The target was ribosome-binding factor A from the Patescibacteria group, a protein whose family helps the small ribosomal subunit mature. Its site combined strand residues, neighbouring loops and one face of a charged helix, and the binder was a nanobody.

Target sequence: MFKKEKSQRQKRVSELIRQIASDFINTETNKTSLITVTHVDVAPNLSQAVLFVTVFPESAEESALNFLKRKRSEIKHAVKKNTKMKRIPFFDFEIDQGEKNHQKIEEISIKSRSKK

Starting nanobody: QVQLQESGGGLVQPGGSLRLSCIASGRISGIYLMGWFRQVPGKERTFVSGILWYSGNTYYVNSVKGRFTISRDRAKNTVYLQMNSLKPEDTAVYYCAADGRYPSKTYWGQGTQVTVSS

A model of the two together, with the target as the first chain:
């Protein structure tokens, strides 16, 4: 056995949650910012999930996170309604620093090439 | 210290087309995301379309998918919004926006009026 079953389950659950949450956000937002769910990390025991997002404009990150936190129960309901999951995780929301770090590394690389 | 300047707005009949441009100038090396928002008087400014500057990945609000196309020309530091099949509900002031790094900041243009009317 080369991989644990819960690792594959975590991947499937993470992508399922990402899709359902993305659809919910696209329907329920007032469109004052673009909120994109980039990935979801689900705990091994399925007790918690962290939804990582990007927000445009960046100045709207705090209000976007507050919107998501206010909608937590509705997102949970959407996941429950659209899946056969026995346990629906508690949802946390975080800004996707990985996407920001990718753009930061690109900028640093450009800067380094312009120096000796 | 980024300046954004929009152009290309105007009056057009329903079904018509317009192409908006936004030229970025100043310290633009930190810009990683550019896009368009629009605002109708008395309402909040809302997202229309965005493009990741380096990858070219694009995003659209559902109401404009299939009608609007965002693109960029990195050599000219310009983002474009091609607006086809325009409808009266597209009437708004369109604002260019850019998110940058070093410093982490959002920059805005002054807006260009688009009016779709018979």
């Amino acid at each position: 056995m080369f991989k644990k079953e819960k690792s594959q389950r975590q991947k499937r659950v993470s992508e399922l949650i990402r899709q359902i949450a993305s659809d919910f956000i696209n329907t329920e937002t007032n469109k004052t910012s673009l909120i994109t769910v980039t990935h979801v990390d689900v705990a091994p025991n399925l007790s918690q999930a962290v939804l990582f997002v990007t927000v445009f404009p960046e100045s709207a990150e705090e209000s976007a996170l507050n919107f998501l936190k206010r909608k937590r129960s509705e997102i949970k309901h959407a996941v429950k309604k659209n899946t056969k999951m026995k346990r629906i995780p508690f949802f946390d929301f975080e800004i996707d620093q990985g996407e920001k770090n990718h753009q930061k590394i690109e900028e640093i690389s450009i800067k380094s090439r312009s120096k000796k | 210290q980024v300046q954004l300047q929009e152009s290309g707005g105007g009056l057009v009949q329903p079904g018509g087309s317009l192409r908006l441009s936004c030229i970025a100038s100043g310290r633009i090396s930190g810009i990683y995301l550019m896009g368009w928002f629009r605002q109708v008087p008395g309402k909040e400014r809302t997202f229309v379309s965005g493009i990741l500057w380096y990858s070219g990945n694009t995003y659209y609000v559902n109401s404009v998918k299939g009608r609007f196309t965002i693109s960029r020309d990195r050599a000219k530091n310009t983002v474009y919004l091609q607006m086809n099949s325009l409808k009266p509900e597209d009437t708004a002031v369109y604002y260019c926006a850019a998110d940058g790094r070093y410093p982490s900041k959002t920059y805005w243009g002054q807006g260009t009026q688009v009016t779709v009317s018979s």

Residues are numbered sequentially along each chain, without an antibody numbering scheme. Every structure and outcome here was computed, and none was measured in an assay.

In the starting model, binder L33, F37, F47, A97 and D99 surrounded target F56, while binder F37, D99, T106 and W108 lay against target P57. Target E58 formed hydrogen bonds with binder Y32, D99 and S104. The nanobody's framework met the target loop at K31 and T32, and its CDR2 and CDR3 loops reached the helix. Each variant was built on the best design so far, called the reference, and compared with it.

The first variant combined G to D at position 30, in CDR1, with Y to F at position 102, in CDR3, and was predicted to be harmless. Binder G30 had only grazed target E107, and the aspartate found no stable partner. F102 lay against target K104 as the tyrosine had, suggesting that the hydroxyl was dispensable. Elsewhere, binder F47 gained contact with target S33, while binder Y32 lost its hydrogen bond to target E58. Neither mutation was kept.

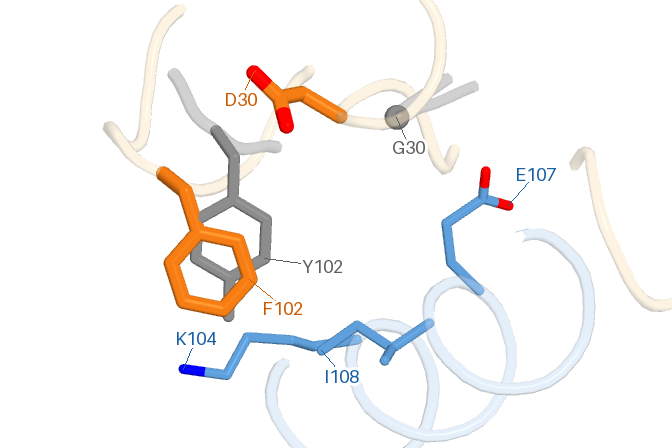
Y to F at 102 and G to D at 30 with target K104, E107 and I108, showing old side chains in gray, new ones in orange and target residues in blue. Only one of the repeated predictions is pictured each time, with dashes for its possible hydrogen bonds; the discussion ignores those that don't recur across predictions.

Changing Y to K at position 54, in CDR2, and D to G at position 99, in CDR3, left the prediction level. K54 gave up the tyrosine's packing on target E106 and I110. Binder D99 had touched target F56, P57 and E58, bonding to the E58 backbone despite their like charges, whereas glycine only brushed F56. The pose shifted: binder S104 and T106 gained contacts with target E58, while binder Y32, F47 and R101 each lost an interaction. The gains and relief of charge repulsion may have offset the losses. The reference stood.

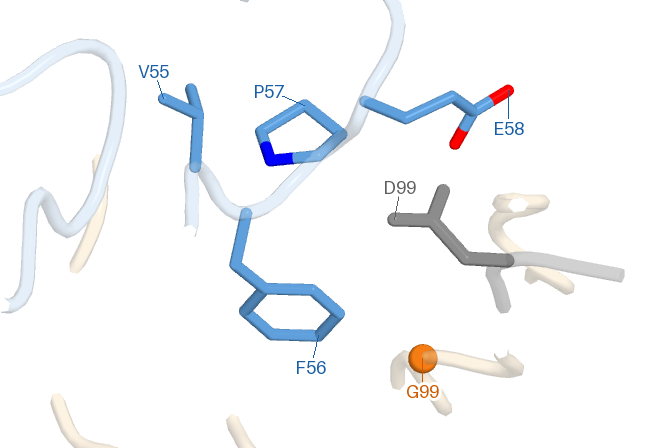
D to G at 99 with target V55, F56, P57 and E58.

For R to E at position 27, in CDR1, the predicted effect was neutral. Neither side chain held a contact with the target, which probably explains why even a charge reversal passed unnoticed. The mutation was not retained.

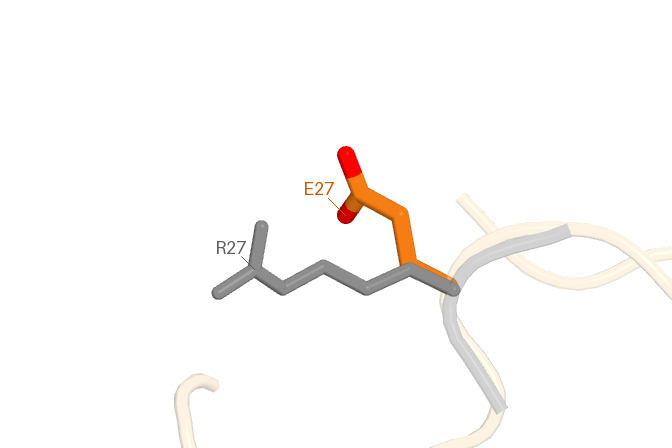
R to E at 27, with the old binder overlaid on the new pose and no target residue near enough to draw.

M to V at position 34, also in CDR1, came out even with the reference. Both residues made only glancing contact with target F56, so the shorter, branched valine apparently had little to lose or gain. Methionine stayed.

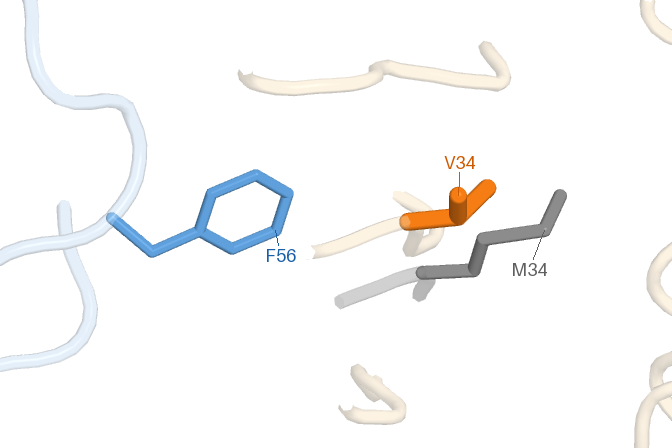
M to V at 34 with target F56.

A variant with G to N at position 35, in CDR1, and S to K at position 104, in CDR3, fell far behind in the prediction and was discarded. No reliable binding arrangement emerged. Binder G35 had sat at the edge of target F56, where a side chain might crowd the ring, and binder S104 had hydrogen-bonded to target E58. Lysine complements glutamate in charge but is much longer than serine. Either mutation could have been responsible.

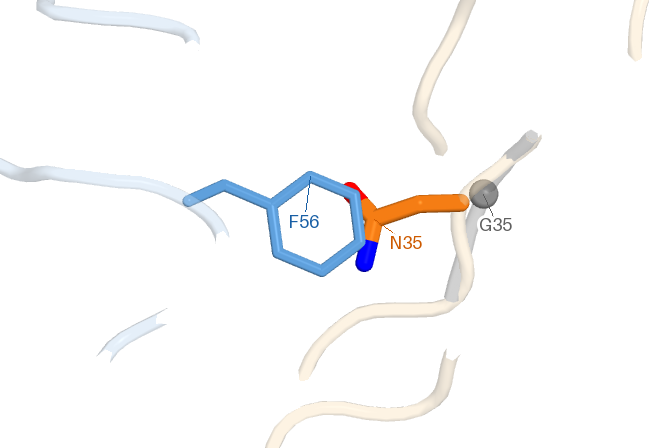
G to N at 35 with target F56, overlaid on the reference pose.

S to N at position 29 together with G to S at position 35, both in CDR1, was predicted to be very harmful. The model could not place this variant with confidence, and it was dropped. Binder S29 had merely skimmed target E107, so suspicion fell more on the loss of glycine beside target F56, although the pair did not separate the two effects.

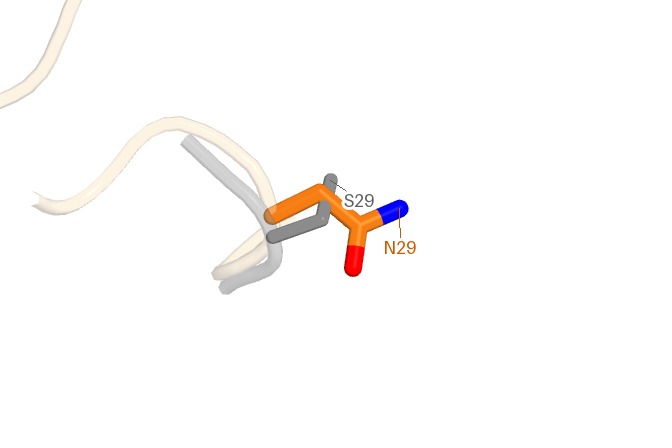
S to N at 29, overlaid on the reference pose, with no target residue near enough to draw.

With Y to V at position 102, the variant was predicted to bind about as well as the reference. Valine did not maintain the ring's contact with target K104, and binder R101 also came away from target K100. These contacts with the helix seemed to contribute little, and the reference was unchanged.

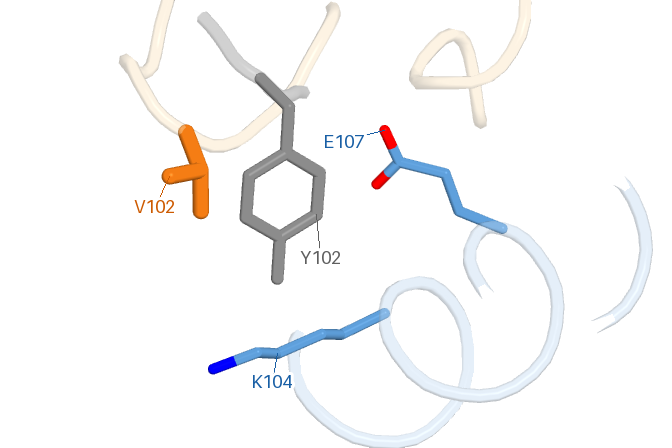
Y to V at 102 with target K104 and E107.

Y to F at position 102, this time alone, made no appreciable difference to the prediction and was not kept. Here the phenylalanine had no lasting contact with target K104, although it had one in the first variant. The similar outcomes again suggested that this packing was optional.

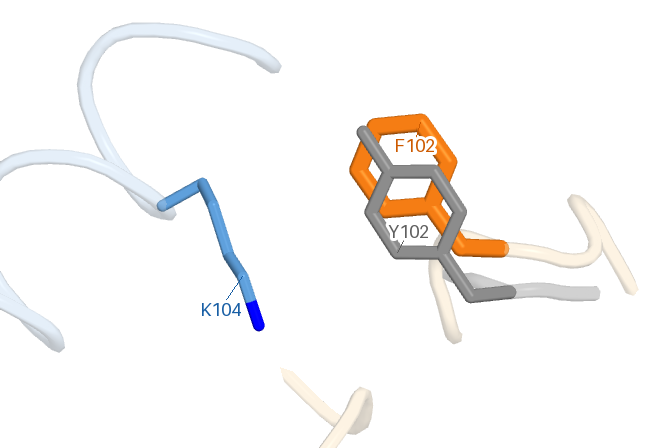
Y to F at 102 with target K104, the old binder overlaid on the new pose.

The predicted effect of D to V at position 99 with R to Q at position 101, both in CDR3, was strongly negative. The variant had no dependable pose and was set aside. Its mutations removed like-charge pairings, binder D99 with target E58 and binder R101 with target K100, but also replaced residues that packed against the target. Since glycine had been tolerated at 99, losing the aspartate's hydrogen bond was an unlikely explanation by itself. Valine's branched shape, the loss of arginine, or both may have mattered.

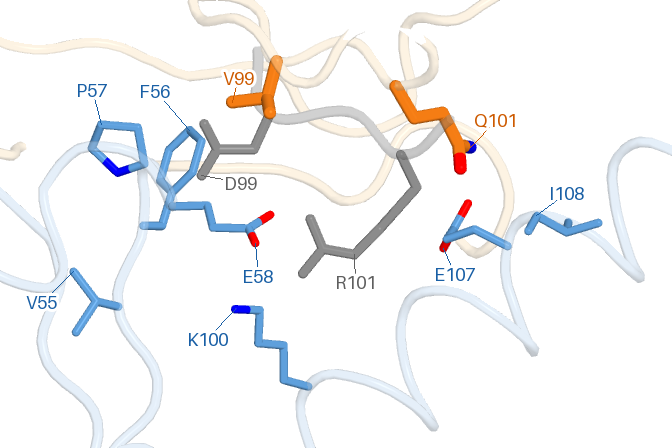
D to V at 99 and R to Q at 101 with target V55, F56, P57, E58, K100, E107 and I108.

G to R at position 35, on its own, was predicted to bind far worse. No credible complex was obtained, and this time the position alone accounted for the result. Glycine's slight contact with target F56 probably understated its role: having no side chain, it could leave room for the ring that arginine would fill. Glycine was retained.

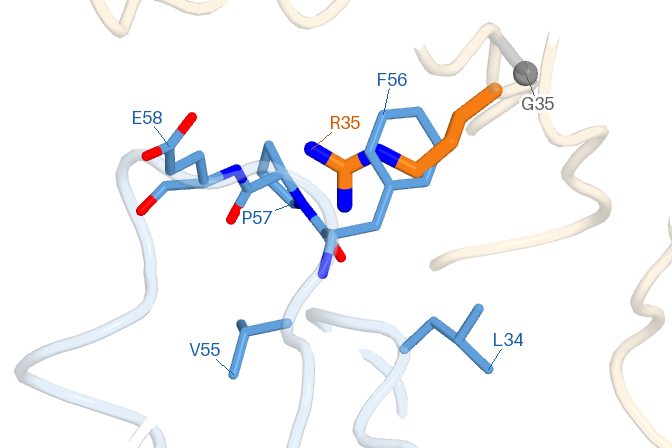
G to R at 35 with target L34, V55, F56, P57 and E58, overlaid on the reference pose.

Pairing G to D at position 30 with L to M at position 33, both in CDR1, produced a variant that came out ahead in the prediction. Where binder G30 had grazed target E107, D30 lightly touched target K104, a more suitable neighbour for a negative charge. M33 packed against target F56 as leucine had, and its flexible, sulfur-containing chain may have fitted the ring better. D30 had brought no gain in the first variant, which hinted at methionine, but M33 was never tested alone. Both mutations entered the new reference.

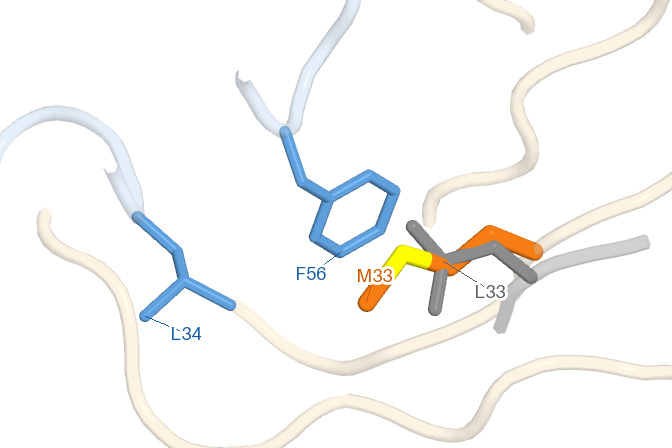
L to M at 33 with target L34 and F56.

A to D at position 97 and Y to F at position 102, both in CDR3, put the next variant far behind in the prediction. It lacked a trustworthy pose and was not pursued. Binder Y102 had no firm contact in the new reference, and phenylalanine had been tolerated there earlier. The likelier cause was therefore at binder position 97, where a small nonpolar residue against target F56 became a charged one that would be costly to bury.

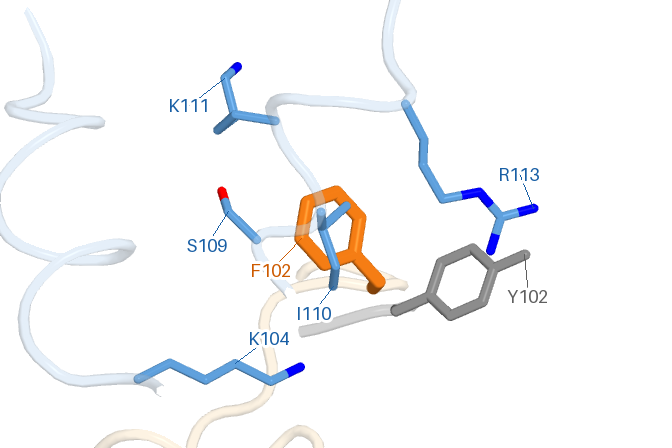
Y to F at 102 with target K104, S109, I110, K111 and R113, overlaid on the reference pose.

Y to F at position 59, in CDR2, was predicted to be harmless. Either ring rested on target L34, consistent with a hydrophobic contact that did not need the hydroxyl. Binder Y102 regained its packing on target K104 without evident benefit, and the reference kept its tyrosine at 59.

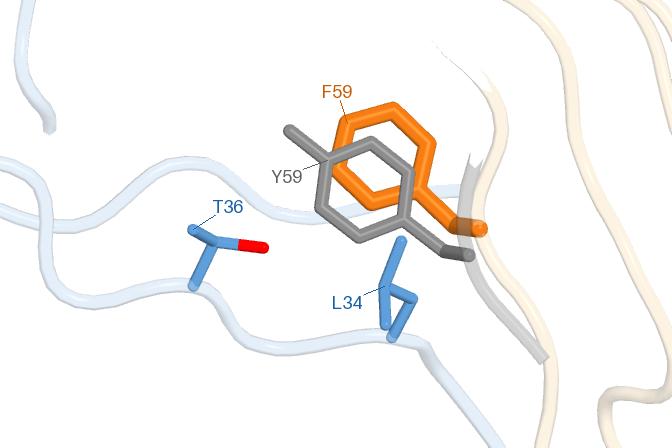
Y to F at 59 with target L34 and T36.

The single mutation G to K at position 35 had a large negative predicted effect. Like arginine, lysine left the binder without a convincing placement, presumably because a long, charged chain could not fit beside target F56. It was not carried forward.

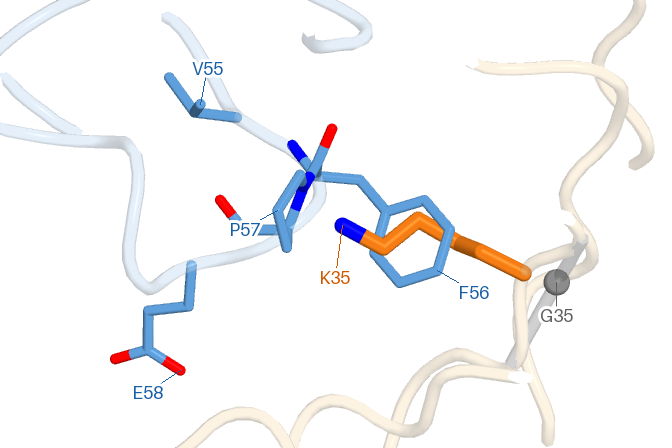
G to K at 35 with target V55, F56, P57 and E58, overlaid on the reference pose.

A variant carrying Y to T at position 32, in CDR1, and T to I at position 106, in CDR3, was predicted to bind much worse. Its pose was uncertain, and it was abandoned. Binder Y32 had hydrogen-bonded to target E58, a reach that threonine would struggle to match. Binder T106 had packed on target P57 and bonded to the E58 and S59 backbone, as well as to S59 itself, and isoleucine has no hydroxyl for such bonds. Both mutations threatened the hold on one target loop, so their shares could not be assigned.

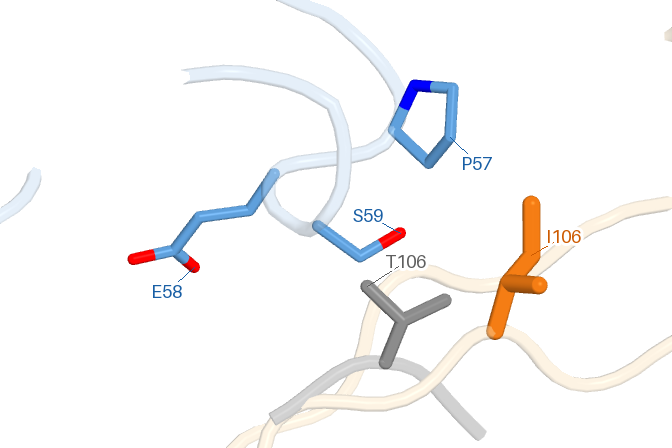
T to I at 106 with target P57, E58 and S59.

Y to E at position 54 with T to Y at position 106 also came out far behind in the prediction. No well-defined complex resulted, and the reference stood. Binder Y54, which by then lay against target Q103, became an acid near a helix bearing several glutamates. At binder position 106, tyrosine offered a hydroxyl, but probably too far out to reproduce threonine's bonds to target E58 and S59. Neither explanation was tested separately.

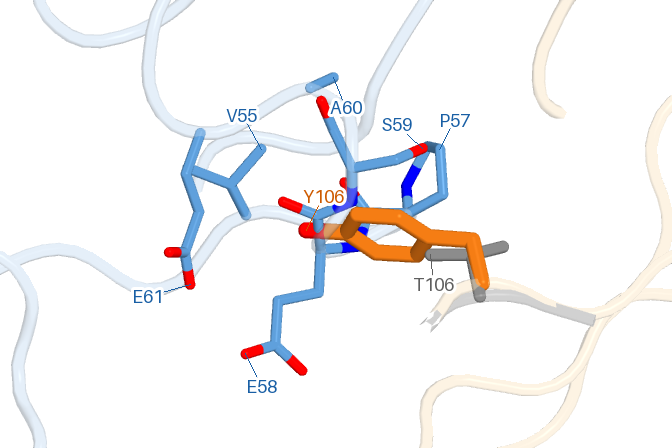
T to Y at 106 with target V55, P57, E58, S59, A60 and E61, overlaid on the reference pose.

Combining G to T at position 35 with S to D at position 104 was predicted to be severely harmful. The binder could not be positioned reliably, and neither mutation was kept. Threonine added a branched side chain beside target F56, while aspartate replaced a hydrogen-bond donor to target E58 with a like charge. Because both mutations at 104 had accompanied changes at 35, the importance of binder S104 remained unresolved.

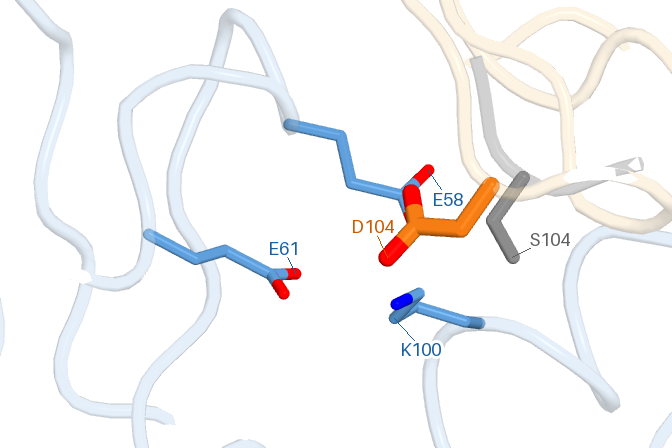
S to D at 104 with target E58, E61 and K100, overlaid on the reference pose.

For Y to L at position 102, the prediction was essentially unchanged. Neither residue engaged the target steadily, in keeping with this position's earlier tolerance. A hydrogen bond appeared between binder Y54 and target E107 but brought no clear advantage, so the reference remained.

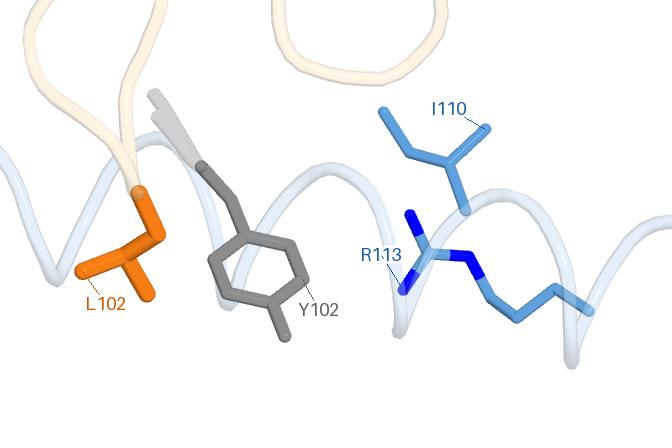
Y to L at 102 with target I110 and R113.

L to R at position 52, in CDR2, was predicted to be helpful. Leucine had simply packed against target Q103, whereas arginine hydrogen-bonded to target T54 on the strand and formed a salt bridge with target E99 on the helix. Its length and positively charged tip evidently suited this polar part of the site. The variant became the reference.

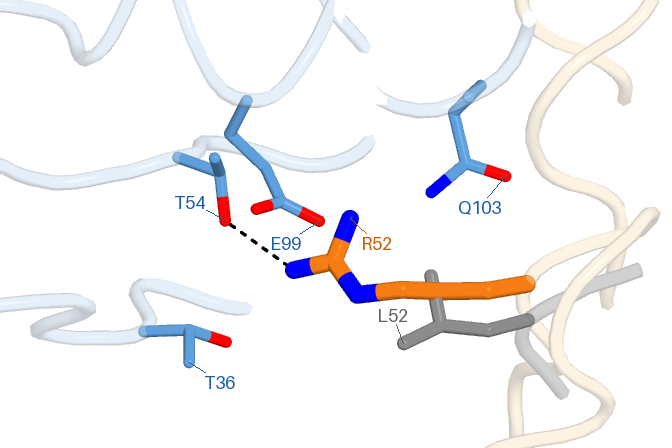
L to R at 52 with target T36, T54, E99 and Q103.

The best design thus carried G to D at position 30, L to M at position 33 and L to R at position 52. It came out far ahead of the start in the prediction, with a confidently modelled interface. That model also showed binder R74, in the framework, forming a salt bridge with target E107, binder Y32 packing on target K100 and Q103, and binder R101 bonding to target N101.

Final nanobody: QVQLQESGGGLVQPGGSLRLSCIASGRISDIYMMGWFRQVPGKERTFVSGIRWYSGNTYYVNSVKGRFTISRDRAKNTVYLQMNSLKPEDTAVYYCAADGRYPSKTYWGQGTQVTVSS

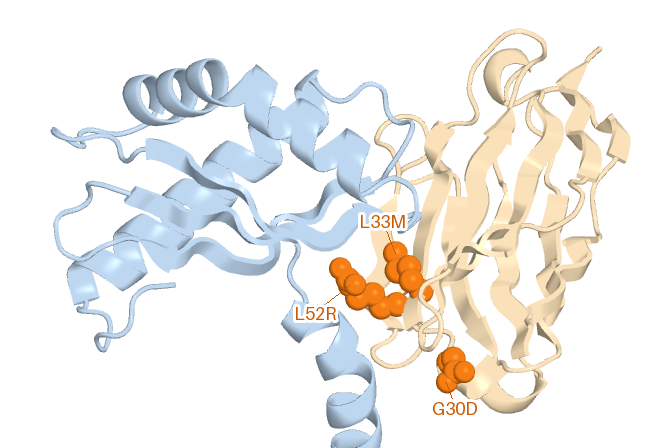
The whole final complex, with the target in pale blue, the binder in pale orange and side chains that differ from the start as orange spheres.

For this target, the predictions favored a close, largely nonpolar fit around F56 and P57, supplied by binder M33, F37, F47, A97 and W108, with glycine at binder position 35. Target L34 accepted either tyrosine or phenylalanine at binder position 59, and the framework held the target's K31 and T32 loop. Target E58 and S59 were met by neutral hydroxyl groups from binder Y32, S104 and T106, which appeared worth preserving, although none was mutated alone. Target T54 and E99 favored a long, positive hydrogen-bond donor, arginine, at binder position 52. Binder positions 27, 34 and 102 tolerated the mutations tried but gained nothing from them. The predictions argued most clearly against a long, charged side chain at binder position 35 and, less directly, against any side chain there, a charge at 97, or a bulkier replacement for threonine at 106.